The target was a peptidase inhibitor family I36 protein, with this sequence: MRKHVLGTLAGAGALAGVMITAPAAHAEPDPPGCPKGYFCAYSEPDQRGTLLMKTAGDWSGEIHSVGSVFNNGYVFPGADHIDLSYGYTTSVRHICLHYNPGPGQYKANIIYATIGTVKWRGEC

Its site spanned strands and loops, and the starting binder was a 63-residue helical minibinder: MADMSDEELRNLIAQLREFREELREEVEEAKRSGASTAQLERNIRRVEALIEAIERELRERAQ

Modelled complex:
Amino acid sequence: MRKHVLGTLAGAGALAGVMITAPAAHAEPDPPGCPKGYFCAYSEPDQRGTLLMKTAGDWSGEIHSVGSVFNNGYVFPGADHIDLSYGYTTSVRHICLHYNPGPGQYKANIIYATIGTVKWRGEC
Amino acid sequence: MADMSDEELRNLIAQLREFREELREEVEEAKRSGASTAQLERNIRRVEALIEAIERELRERAQ
């Protein structure tokens, strides 16, 4: 049942804004400005544009107009995956990101959304 | 964009078109709930501008 209630349920943006690629056997090179150990957010899709934020710990706030994100975290069981909340005016969505290089999804195009929280966690 | 392949650009356009529809749905939901649509409409315009820029780039490559 579709409801007008937003912001209390994390929605998967799987239809749009998620690009899933086959995981590589080796770590992808660090994206611009995103050293190993950090979660990073960019103004354009595919880690392009400007670096809007990076964090090595939990973060909450509002960062607007985010085009893409990348989890370049270290392997650290219990604290190497990211619960990301993001959305638009009337919606909140939720996605869990593996660390680079996978095998799970470790980056996403979230297409000009607002990030609200970044939480380090264990496996998705 | 100059460092993206034609396939990568086409994949991005497809994703952007899906997001545009999703944003349009968000606009209708905001209207029904009496919320502002201003930010959503700005995001739609930004998505449309990016689609147009990619389409222009693909046309130039096909010259």

On the target, the strands contributed S65, R93, N109 and Y112, while loop residues included P45, D46, R48, Y88, T89, S91 and I111. All structures and binding outcomes here were computed, not measured. Each trial changed the parent sequence, meaning the best design up to that point.

Trial 1 made N43T+V47I in the binder's second helix. The old residues had no assignable contacts, because the starting design could not be placed reliably on the target. The variant behaved in the predictions as a greatly improved binder and became the parent sequence. T43 rested against target Y88, and I47 against target I111. Threonine's methyl group and isoleucine's extra carbon probably offered these side chains more nonpolar surface, though neither change was tested alone.

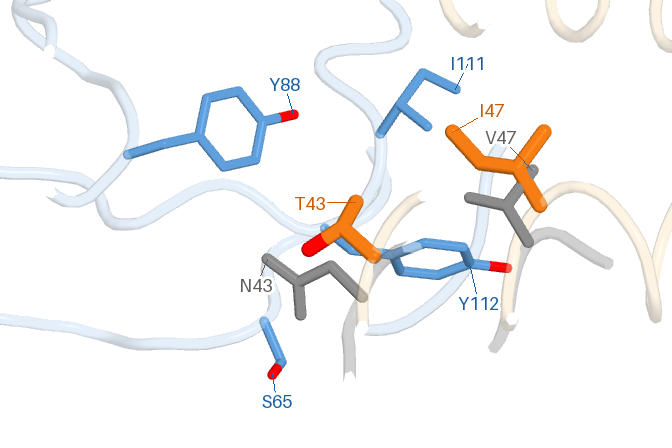
N43T+V47I near target S65, Y88, I111 and Y112, with old side chains gray, new ones orange and target residues blue. Dashes in these pictures mark polar contacts in a single prediction; only those that persist from model to model count as bonds in the text.

Trial 2 made F19L in the first helix, where the phenylalanine had touched target Y88, R93 and I111. F19L was predicted to make the binder much tighter, and it was kept. L19 retained Y88 and I111 but left R93. Binder E8 gained a salt bridge to target R48 and binder Q15 met target N109, while binder Q39 lost its hydrogen bonding to target T89 and binder L40 left Y88. The smaller leucine may have let the helices settle more comfortably.

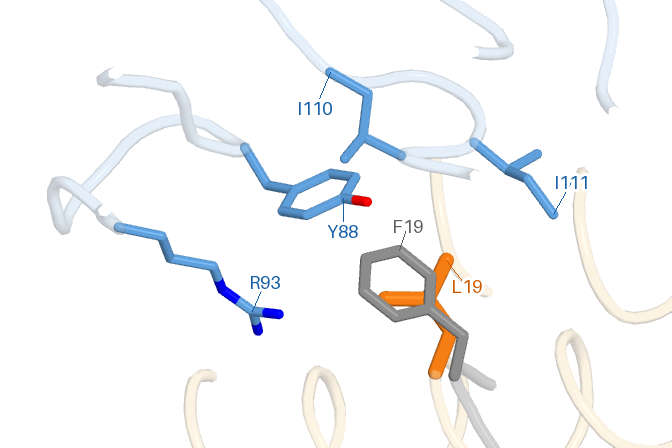
F19L with target Y88, R93, I110 and I111.

Trial 3 tested D3E+L50I. D3, in the binder's opening loop, had formed a salt bridge with target R48, and L50, in the second helix, had grazed target Y112. The pair was expected to weaken the complex severely and was dropped. No reliable binding pose remained. A longer acid or a beta-branched helix residue may have spoiled the fit, conservative as both looked.

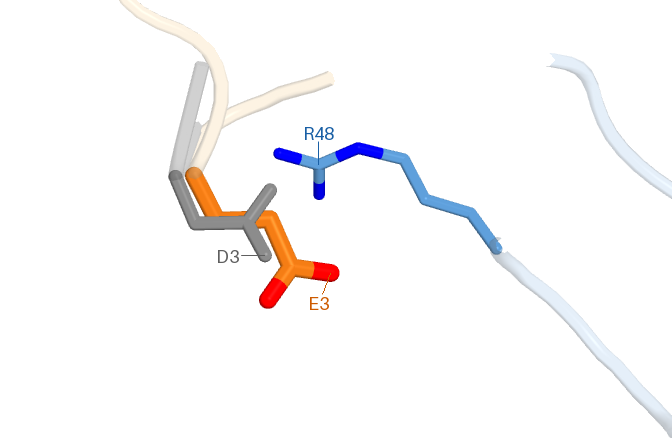
D3E laid onto the parent's pose, with target R48.

Trial 4 made D3G, removing the acid that paired with target R48. This left the predicted interaction about the same, and the parent sequence stood. The backbones of binder G3 and A2 now hydrogen-bonded to R48, plausibly making up for the lost salt bridge.

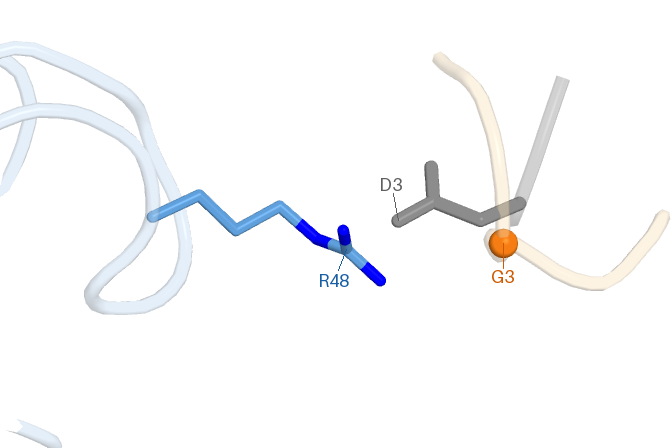
D3G with target R48.

Trial 5 made Q39E+R46K in the second helix, where Q39 had brushed target T89 and R46 had lain against target Y112. When the pair was modeled, the complex was stabilized, and both changes were carried forward. E39 only skimmed target Y88, K46 stayed on Y112, and binder E8 lost its bridge to target R48. These contacts did not explain the gain.

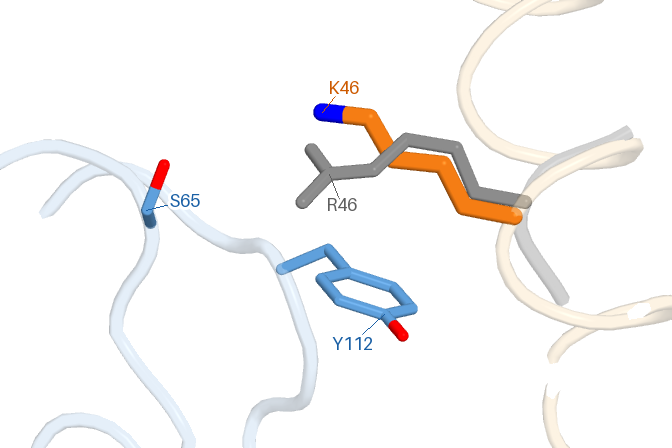
R46K with target S65 and Y112.

Trial 6 made R42A at a second-helix position with no lasting target contact. The variant behaved as a binder roughly equivalent to the parent in the predictions and was not kept. Alanine made no steady contact either, suggesting that this position lay outside the working interface.

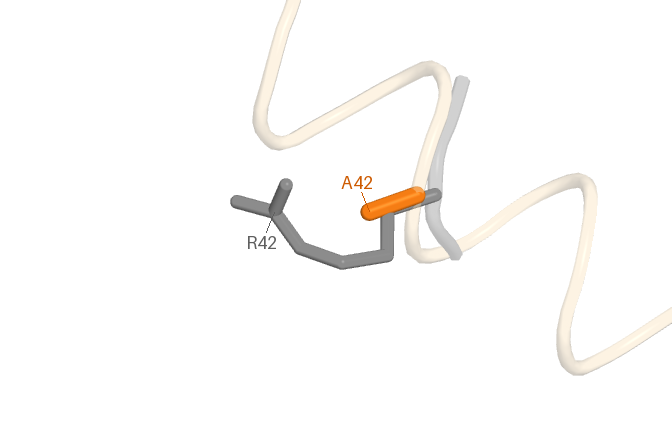
R42A, with no target residue near enough to draw.

Trial 7 tested M4D+L12V. M4, in the opening loop, had leaned on target R48, and L12, in the first helix, on target P45. The pair was predicted to make the binder far looser and was discarded. The variant could not be placed with confidence. Both changes removed nonpolar reach, which may have unseated this end of the binder.

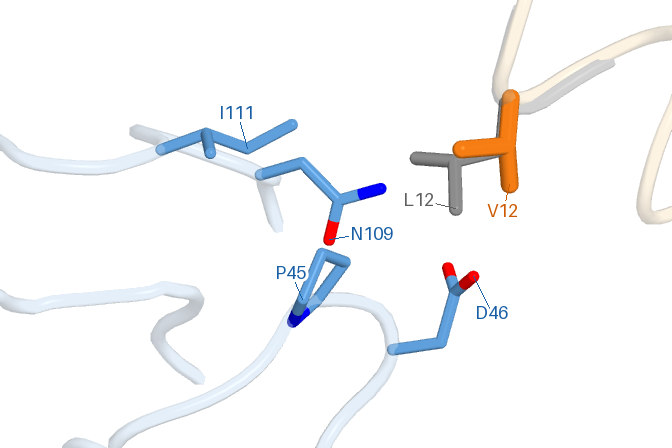
L12V laid onto the parent's pose, with target P45, D46, N109 and I111.

Trial 8 tried D3G in the updated parent sequence, where D3 still bridged to target R48. The change was expected to leave the complex essentially unchanged, and D3 stayed. Again the glycine backbone hydrogen-bonded to R48, apparently an adequate substitute.

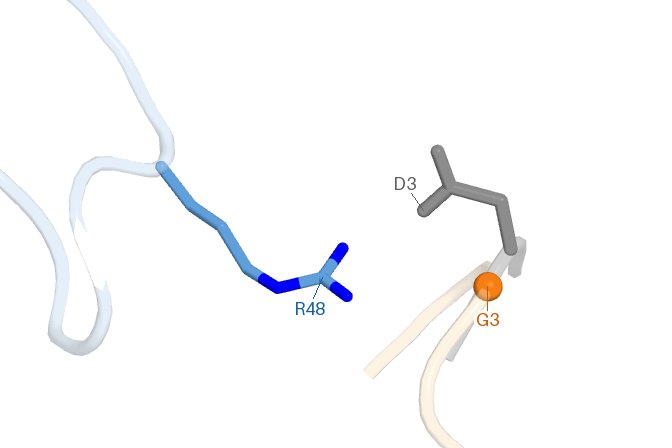
D3G beside target R48.

Trial 9 made L12F+E22D in the first helix. L12 had touched target P45, and E22 had formed a salt bridge with target R93. The pair greatly weakened the predicted interaction and was rejected. Yet F12 reached both P45 and target I111, and D22 kept the bridge. Hydrogen bonds to target T90 and S65 appeared, but binder Q15 lost its bond to target N109, and binder T43 and I47 left target Y112, with I47 moving onto I111. A bulkier ring or shorter acid may have pulled the helices out of register.

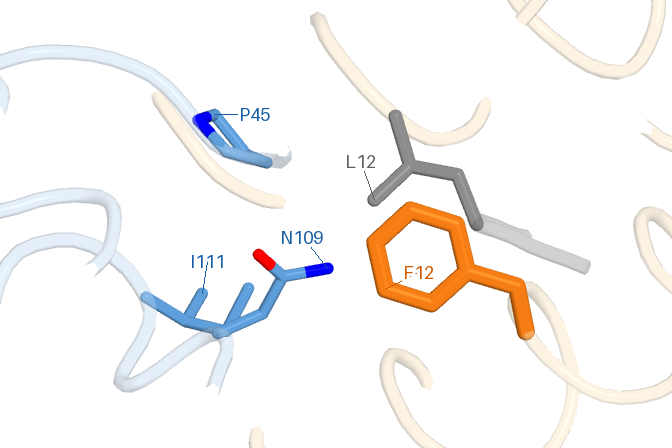
L12F with target P45, N109 and I111.

Trial 10 made E39L, replacing a glutamate that only skimmed target Y88. In the model the complex was strongly destabilized, so E39 stayed. No dependable pose emerged, which so slight a contact could not explain. This position perhaps needed a polar side chain that was comfortable in water.

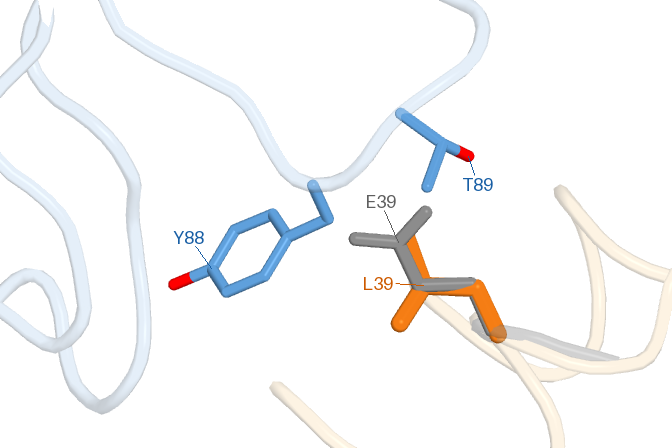
E39L laid onto the parent's pose, with target Y88 and T89.

Trial 11 tested L12F+L19K. L12 had sat on target P45, and L19 against target Y88 and I111. The variant behaved as a badly compromised binder in the predictions and was dropped. F12 again added I111, while K19 kept I111, lost Y88 and came close to target R93. Repulsion between those positive charges was a plausible cause, but so was F12: in both variants carrying it, binder T43 left target Y112.

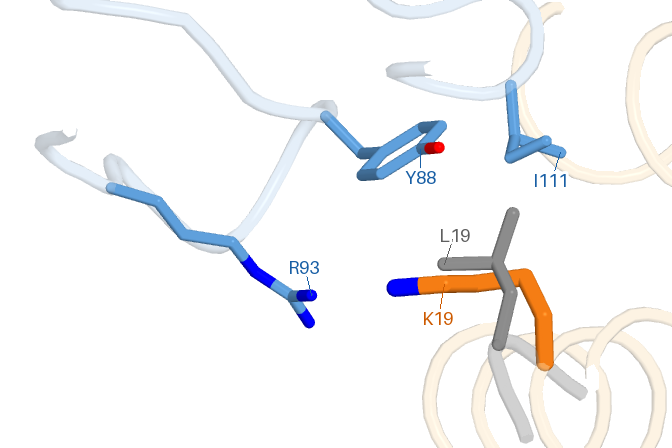
L19K with target Y88, R93 and I111.

Trial 12 made L23Y+K46M, one change in each helix. L23 had contacted target Y88, and K46 target Y112. The pair was predicted to make a much looser binder and was set aside. It had no trustworthy pose. Tyrosine may have crowded Y88, or the loss of lysine's charged tip may have mattered.

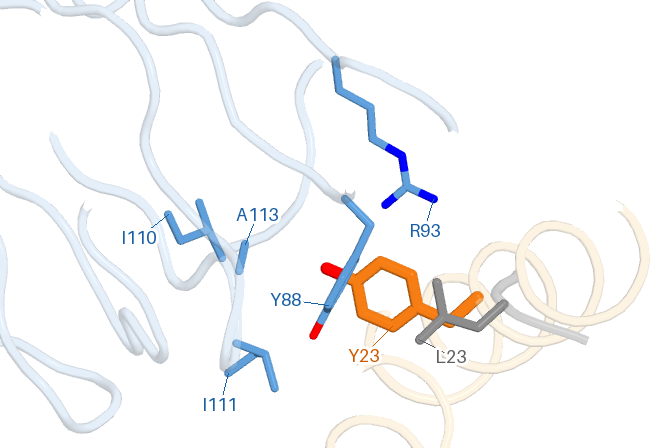
L23Y with target Y88, R93, I110, I111 and A113.

Trial 13 restored two starting residues with T43N+K46R. T43 had touched target Y88 and Y112, and K46 had touched Y112. The pair was expected to weaken the complex sharply and was not adopted. R46 still lay on Y112, but N43 hardly reached either ring. That suggested threonine suited this aromatic patch better than the more polar asparagine, although its effect was not isolated.

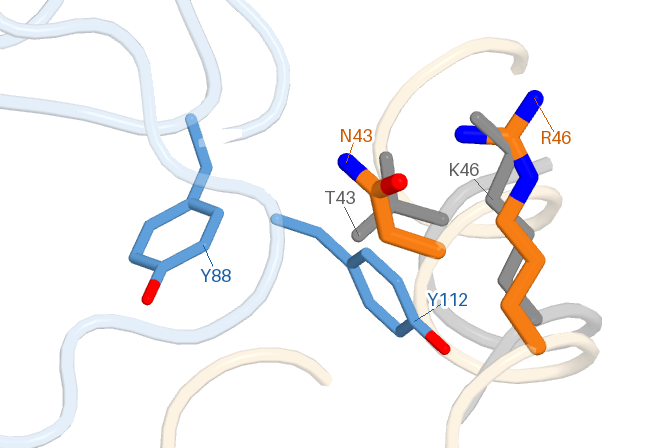
T43N+K46R with target Y88 and Y112.

Trial 14 made L16A+L19M in the first helix. Both leucines had touched target I111, and L19 also target Y88. The predicted interaction was left much as it was, and the parent sequence stood. A16 had no steady contact, whereas M19 kept both partners and added target R93. Hydrogen bonds formed to target S65, T89 and T90, while binder T43 left target Y112. Gains and losses may have balanced.

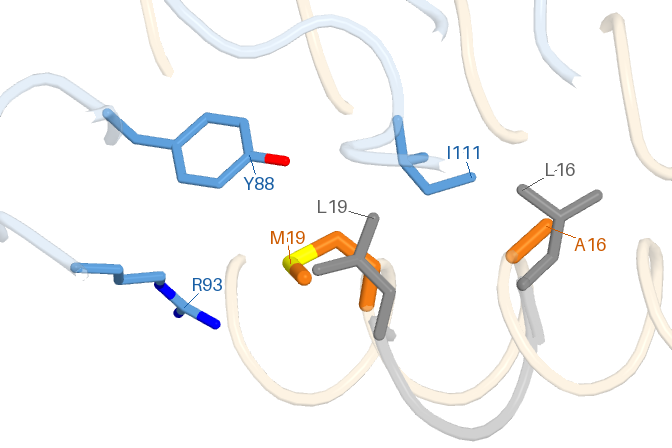
L16A+L19M with target Y88, R93 and I111.

Trial 15 tested M4W+K46I, replacing residues that had rested on target R48 and Y112, respectively. When modeled, the complex was heavily destabilized, and the pair was discarded. The binder no longer had a reliable placement. Tryptophan may have been too bulky, and, as in trial 12, a nonpolar residue had replaced the charged K46.

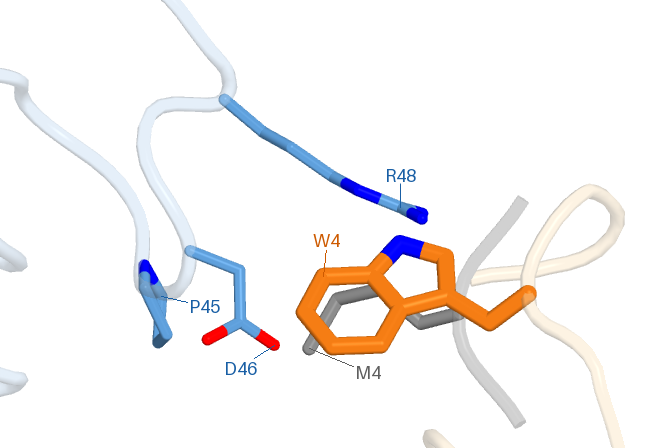
M4W laid onto the parent's pose, with target P45, D46 and R48.

Trial 16 made M4R+Q15S. M4 had leaned on target R48, and Q15, in the first helix, had hydrogen-bonded to target N109. The variant behaved as a weaker binder in the predictions and was not kept. R4 bonded to the backbone of target P45 and bridged to target D46, but lay against the like-charged R48. S15 made no steady contact, and binder L19 left target I111. Repulsion and lost contacts probably outweighed the new bonds.

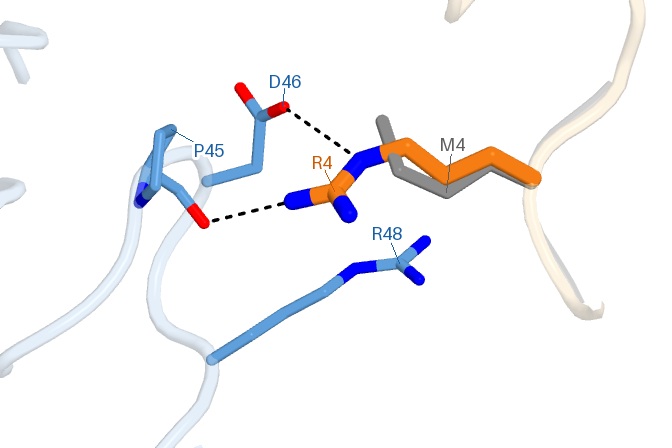
M4R with target P45, D46 and R48.

Trial 17 tested L16A+E39D. L16 had rested on target I111, and E39 had grazed target Y88. The pair was predicted to make the binder tighter and became the parent sequence. A16 only brushed I111, and D39 had no steady contact. Binder L12 now also reached target N109 and I111, binder Q15 moved its hydrogen bond to the N109 backbone, and binder T43 left target Y112. Alanine may have let the first helix sit closer, but it had brought no net gain alongside L19M, so neither change could take sole credit.

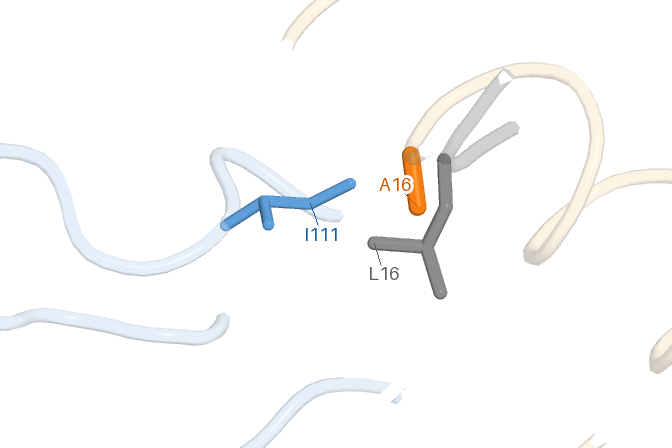
L16A with target I111.

That variant was the best overall, with far better predicted binding than the start. It carried L16A+F19L+Q39D+N43T+R46K+V47I: MADMSDEELRNLIAQARELREELREEVEEAKRSGASTADLERTIRKIEALIEAIERELRERAQ

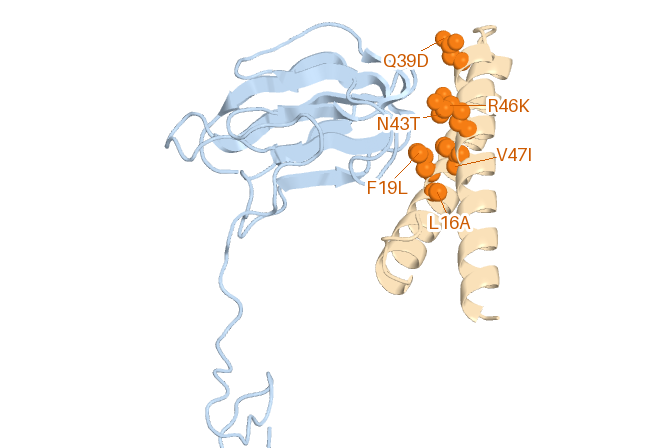
The whole final complex, with the target pale blue, the binder pale orange and side chains that differ from the start as orange spheres.

The predictions favored a binder that covered the target's nonpolar patch with moderately sized side chains. Binder L19, L23, L40 and T43 met target Y88; binder L12, L19 and I47 met target I111; and binder L12 and L50 met target P45, with L50 also on target Y112. Polar partners surrounded this core: binder D3 and E22 supplied acids for target R48 and R93, binder Q15 reached the backbone of target N109, and binder E26 bonded to target T89 and S91. Binder K46 lay along Y112 while bonding to target S65.

On the binder, the models tolerated glycine at 3 and alanine at 16 and 42, and preferred a polar or acidic residue to leucine at 39. They disfavored variants with positive charge beside target R48 or R93, aromatic bulk at binder positions 4, 12, 19 or 23, or a nonpolar residue at 46. Most of those warnings came from paired changes, so they applied most firmly to the combinations tried.